Nanobody design against a Paenibacillus helix-turn-helix transcriptional regulator

Target sequence: MTKPFRTWKDIKAELDYASETKKKAISFAAQLTNTILKRQHSYDISTADLANKAGVNAWEVEELKREDVIPSFDLLIKLAIALDVEFIIK

Starting nanobody, numbered sequentially along the chain: QVQLQESGGGLVQAGGSLRLSCAASGITDNNYAAAWYRQTPGKQRERIAIILSPISIFYVDSVKGRFTISRDDAKNTMYLQMNSLIPEDTAVYYCNLKDRDVDIGEQFWGRGTQVTVSS

A model of the two together, with the target as the first chain:
Amino acid sequence: MTKPFRTWKDIKAELDYASETKKKAISFAAQLTNTILKRQHSYDISTADLANKAGVNAWEVEELKREDVIPSFDLLIKLAIALDVEFIIK
Amino acid sequence: QVQLQESGGGLVQAGGSLRLSCAASGITDNNYAAAWYRQTPGKQRERIAIILSPISIFYVDSVKGRFTISRDDAKNTMYLQMNSLIPEDTAVYYCNLKDRDVDIGEQFWGRGTQVTVSS
């Protein structure tokens, strides 16, 4: 049995799904990053102290402000725990 | 209305210890980060310890290893254990609660308690 042809509709659906997945990942990372930075500022916690508490490098915390880099999930969770950020999934 | 009352201050010799308490009343929930500040005459009030959670506590370098902040949510009371006191620790100590919702930004202060460390 030969492989069925993939139509342009099939190819577009796969590309749309991948694009939507990337958009959601970026949106999630951006929301969590913003929450982390707002709380750090609100509590007046230095980047050095936050990095030390979270067990990460200070340059990783500084990189949160970059728009061209998506922070790793591990980094975001470590920082969120250090700042007592709550997660609520509805 | 949230109200904070510090206690446990006083006069102590260098090398000694004190335990400060901060009792909170009028709290409807536990949505506050807790902190201790101190102030010497002529200087700005300085945050020396903050507790965000049982595993996330921050100290300034001058008190690390000597002071321990803790809280008892069941009693709505925060503590500062101060060990190995030095004359430079002489100050008025204030407890502080700050709303965890950064958009609200509300915070509350106690009246302060004097700690005096003699040489």

All structures and outcomes were computed rather than measured, with each effect judged from a model of the interface.

The first step, F58R+D103S, greatly reduced predicted binding. In CDR2, F58 had rested against target I45, D49 and K53, while D103 in CDR3 had formed a salt bridge with target K38. The variant could not be placed reliably. Losing the aromatic ring, the charge pair or both may have been responsible.

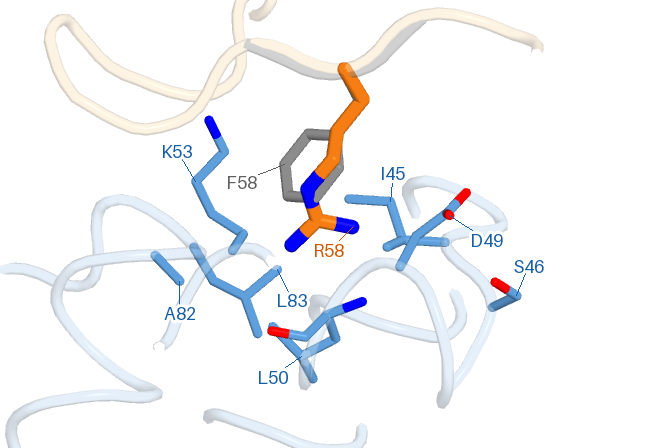
F58R overlaid on the earlier pose near target I45, D49 and K53, with the old side chain gray, the new one orange and target residues blue. Each close-up shows one of several predicted models, with close polar atoms joined by dashes; the description keeps to bonds found in a majority of the models.

With S53A in CDR2, predicted binding was essentially unchanged. Serine had lain against target D84, which alanine only grazed, so the hydroxyl seemed to contribute little. The starting design remained the baseline.

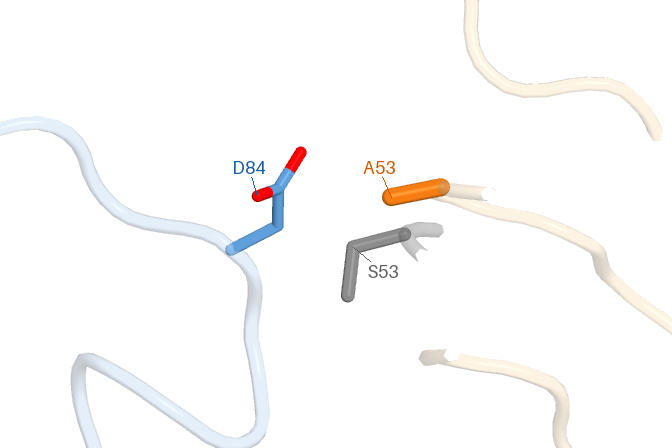
S53A beside target D84.

A33V in CDR1 was computed to be favorable and became the baseline. Both residues contacted target Y43, but the two extra methyl groups of valine probably fitted more snugly against the ring.

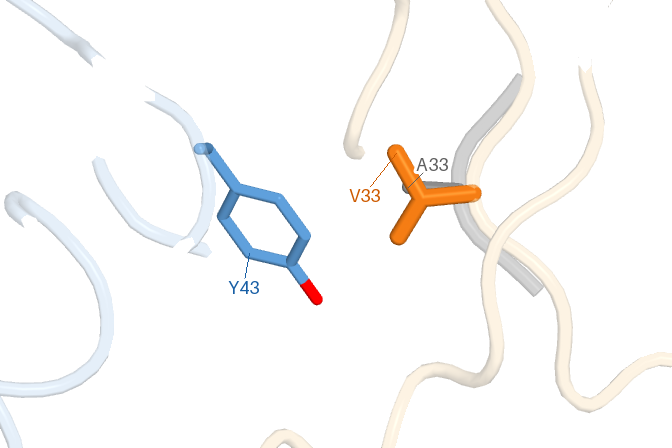
A33V beside target Y43.

S53H+I57L made the nanobody much less likely to bind, by the model. These CDR2 positions kept their contacts, 53 with target D84 and 57 through a backbone hydrogen bond to target K53. However, binder S56 lost its packing against target A82, and binder K98 its hydrogen bond to the backbone of target S42. The larger histidine may have shifted the loop, though the edits were not separated.

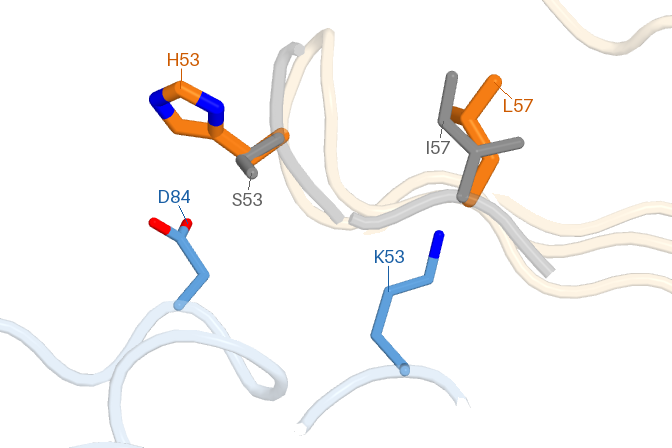
S53H+I57L with target K53 and D84.

The calculation disfavored V33S+I55T. Serine still met target Y43 but offered less nonpolar surface, and position 55 in CDR2 had only skimmed the target with either residue. Packing was lost between binder S56 and target A82, and between binder V102 and target K38. A poorer fit at Y43 was a plausible cause, but I55T could have contributed.

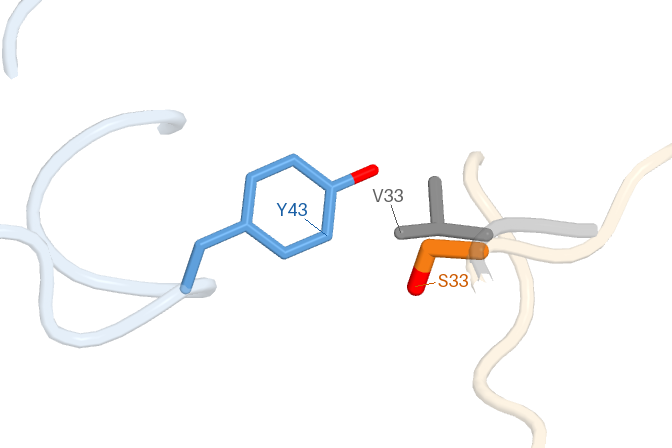
V33S next to target Y43.

S56N+V102P improved predicted binding, and both edits entered the baseline. In CDR2, N56 stayed against target A82 while its hydrogen bond moved from the backbone of A82 to that of target I81. In CDR3, proline kept valine's contacts with target K38, R39 and S42, though not Y43, and may have stiffened the loop. Framework residues Y37 and R47 gained contacts with target D44, while binder K98 and R100 each lost a hydrogen bond. Neither edit could be credited alone.

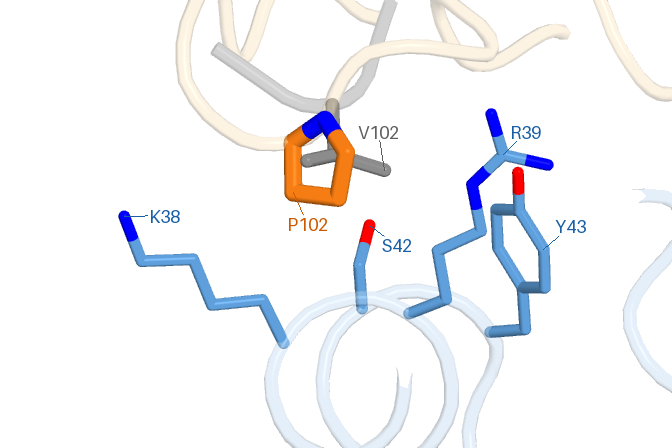
V102P with target K38, R39, S42 and Y43.

Y59F in CDR2 was computed to be strongly unfavorable. Either ring made only glancing contact with target D49, so direct contacts did not explain the result. The Y37 hydrogen bond and R47 packing at target D44 disappeared, hinting that the hydroxyl supported the binding geometry indirectly.

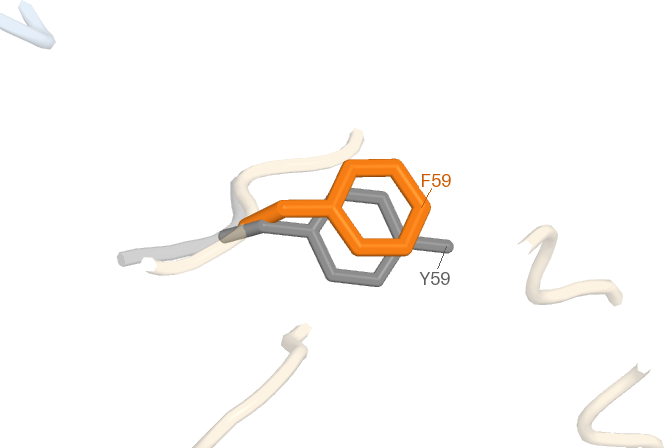
Y59F, with no target residue close enough to draw.

Predicted binding was reduced by S53D. Where serine had by now only brushed target D84, aspartate sat against it. Repulsion between the two carboxylates probably outweighed a new hydrogen bond from the backbone of binder I55 to target K53.

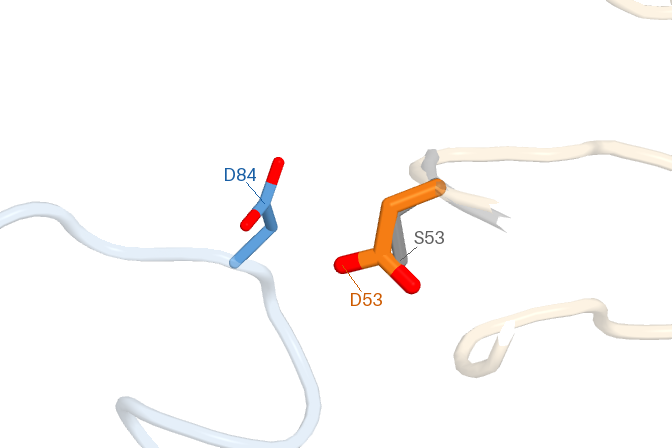
S53D next to target D84.

I57N+D99P was favored by the calculation and became the baseline. N57 kept the backbone hydrogen bond to target K53, and position 99 in CDR3 remained at the fringe of target Y43. The changes lay elsewhere: binder N56 traded its earlier contacts for hydrogen bonds to target D84 and the A82 backbone, and K98 regained the target S42 backbone, although binder K64 lost a salt bridge to target D49. One or both edits may have helped by shaping the loops.

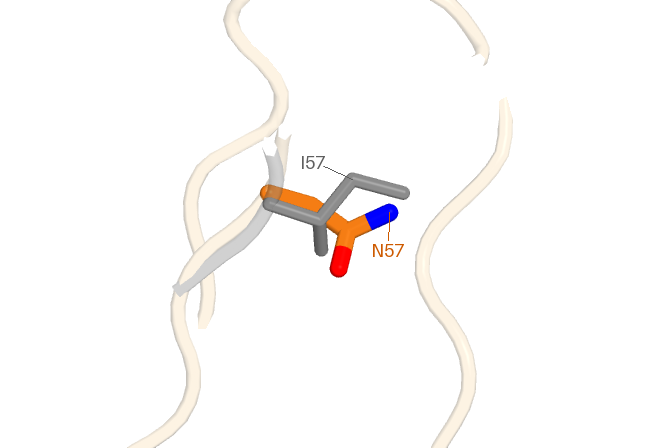
I57N, with no target residue within drawing range.

S53L sharply reduced predicted binding. The leucine backbone gained a hydrogen bond to target D84, and the K64 salt bridge returned, so the contacts offered no clear cause. Together with the earlier variants, this suggested that position 53 suited only a small, uncharged side chain.

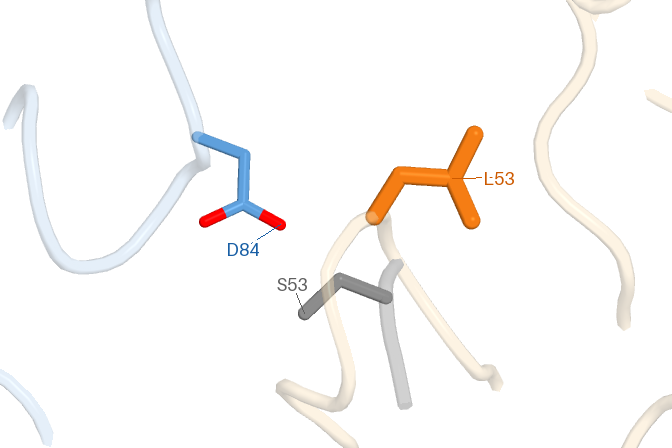
S53L beside target D84.

By the model, Y59K+K98H was far less likely to bind. K59, like tyrosine, hardly reached target D49. In CDR3, H98 still lay against target S42 and Y43, but hydrogen-bonded to the S42 side chain instead of its backbone. Binder Y37 lost its bond to target D44, as it had with Y59F, so removing Y59 may have been enough to explain the result.

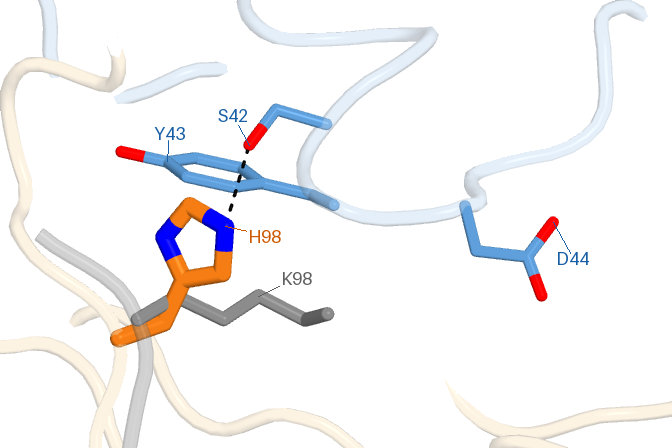
K98H with target S42, Y43 and D44.

V33Y was heavily disfavored by the calculation. Tyrosine reached beyond target Y43 to hydrogen-bond with target R39 and D84, but binder L52 lost Y43, and Y37 and R47 lost contacts with target D44. The large ring apparently displaced its neighbors at a site that valine had filled adequately.

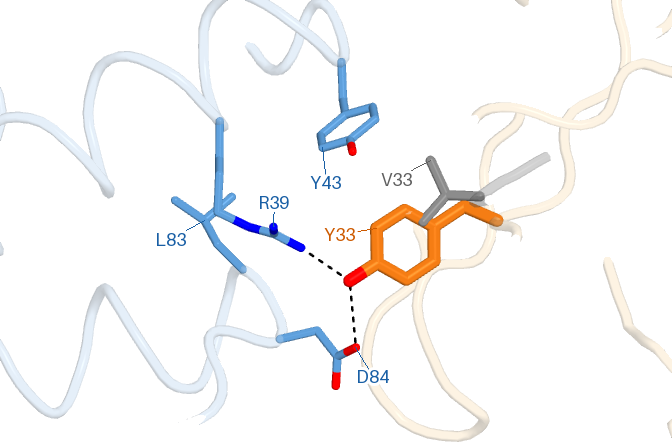
V33Y among target R39, Y43, L83 and D84.

P99G+P102F was computed to be unfavorable. Position 99 stayed peripheral, while F102 found no stable contact to replace proline's with target K38, R39 and S42. Binder R100 lost its backbone hydrogen bonds to target R39 and Y43. New salt bridges, from R100 to target D84 and binder D101 to target R39, did not compensate. Removing both prolines probably let CDR3 rearrange.

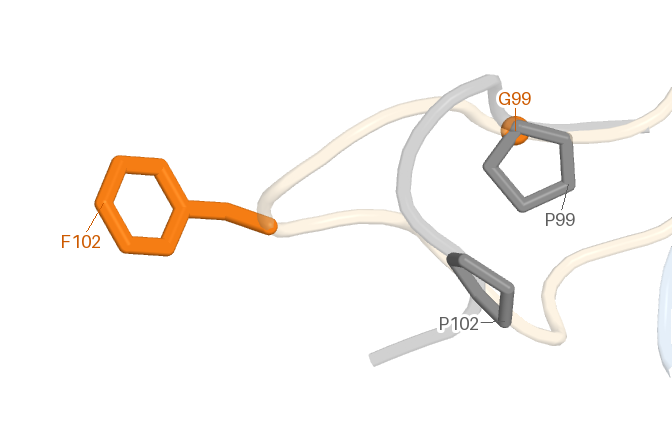
P99G+P102F, with the old binder overlaid on the new pose and no target residue close enough to draw.

Predicted binding was also reduced with L52W+F58M. In CDR2, tryptophan kept leucine's contacts with target Y43, L83 and D84, and added target I45 and a hydrogen bond to the L83 backbone. Methionine kept target I45 and K53 but lost D49. Binder N56 lost its bond to target A82, and P102 its contact with target R39. Crowding at 52 or the missing ring at 58 could have been the cause.

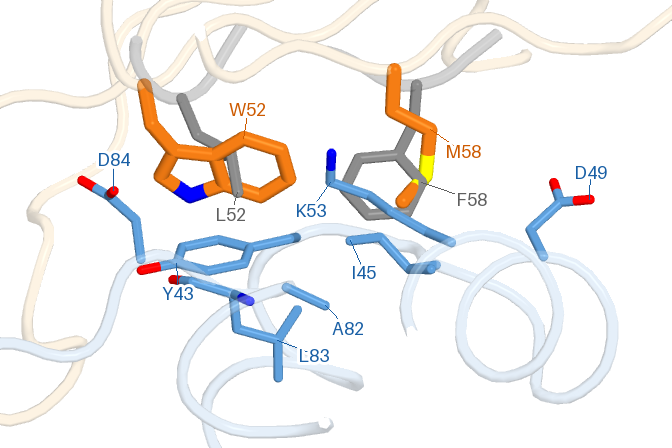
L52W+F58M with target Y43, I45, D49, K53, A82, L83 and D84.

L52R+N57D left the design much less likely to bind, by the model, which found no dependable arrangement for the complex. Arginine put a charge where leucine had met target Y43 and L83, a likely penalty. Position 57 had bonded to target K53 through its backbone, and the effect of aspartate there could not be separated.

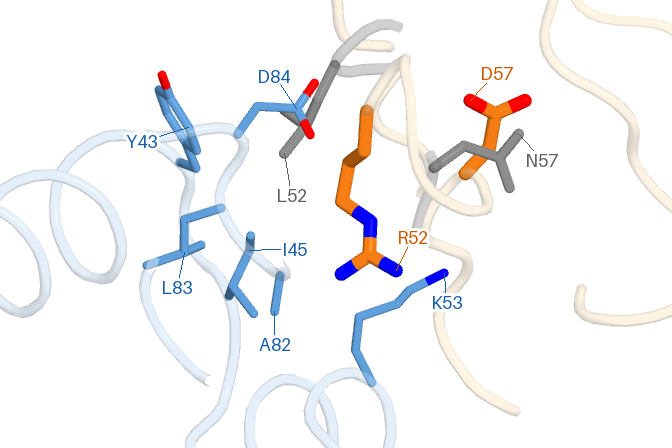
L52R+N57D overlaid on the earlier pose near target Y43, K53, L83 and D84.

I50P in CDR2 was computed to be highly unfavorable. Isoleucine had leaned against target Y43, and the variant had no reliable placement. Proline shortened that nonpolar side chain and, lacking a backbone NH, may have disrupted the strand carrying it.

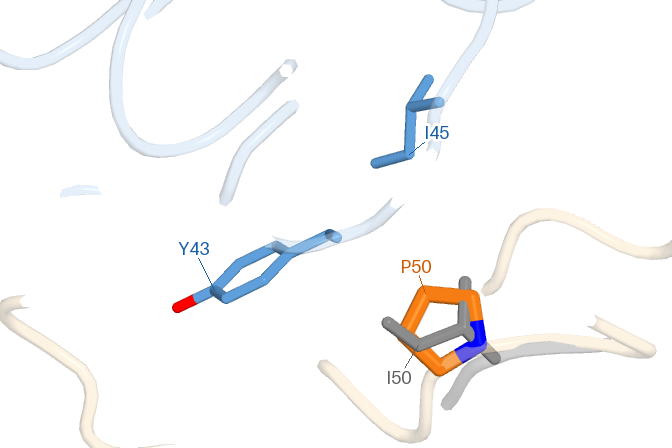
I50P near target Y43 and I45.

The best design carried A33V+S56N+I57N+D99P+V102P. Its predicted binding was greatly improved over the start, and its interface was modelled with confidence.

Final sequence: QVQLQESGGGLVQAGGSLRLSCAASGITDNNYVAAWYRQTPGKQRERIAIILSPINNFYVDSVKGRFTISRDDAKNTMYLQMNSLIPEDTAVYYCNLKPRDPDIGEQFWGRGTQVTVSS

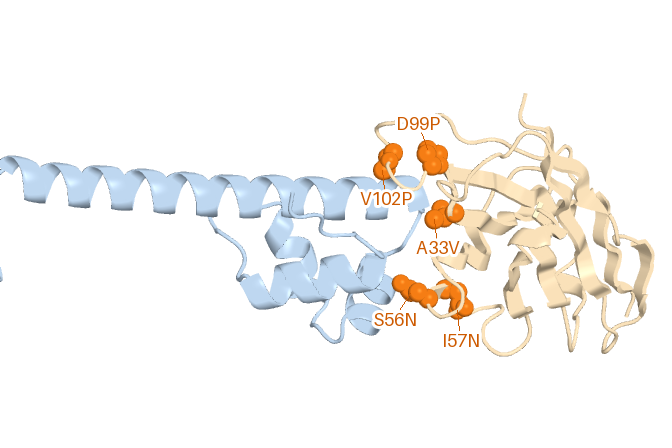
The final complex, with the target pale blue, the binder pale orange and side chains that differ from the start as orange spheres.

Overall, the predictions favored medium-sized aliphatic side chains around target Y43, supplied by binder V33, I50 and L52, and an aromatic F58 across target I45, D49 and K53. Polar contacts surrounded this core: binder Y37 and R47 to target D44, N56 to target A82 and D84, the N57 backbone to target K53, K98 to target S42, the R100 backbone to target R39 and Y43, and D103 to target K38. Prolines at binder 99 and 102 suited CDR3, although each arrived with another edit.

The predictions argued against a large ring at binder 33, bulk or negative charge at 53, proline at 50, and replacing Y59 despite its slight contact with the target. Variants that altered L52 or F58 also fared worse, though only paired edits were tried. Extra hydrogen bonds and salt bridges were no guarantee of improved predicted binding, particularly when existing contacts were lost.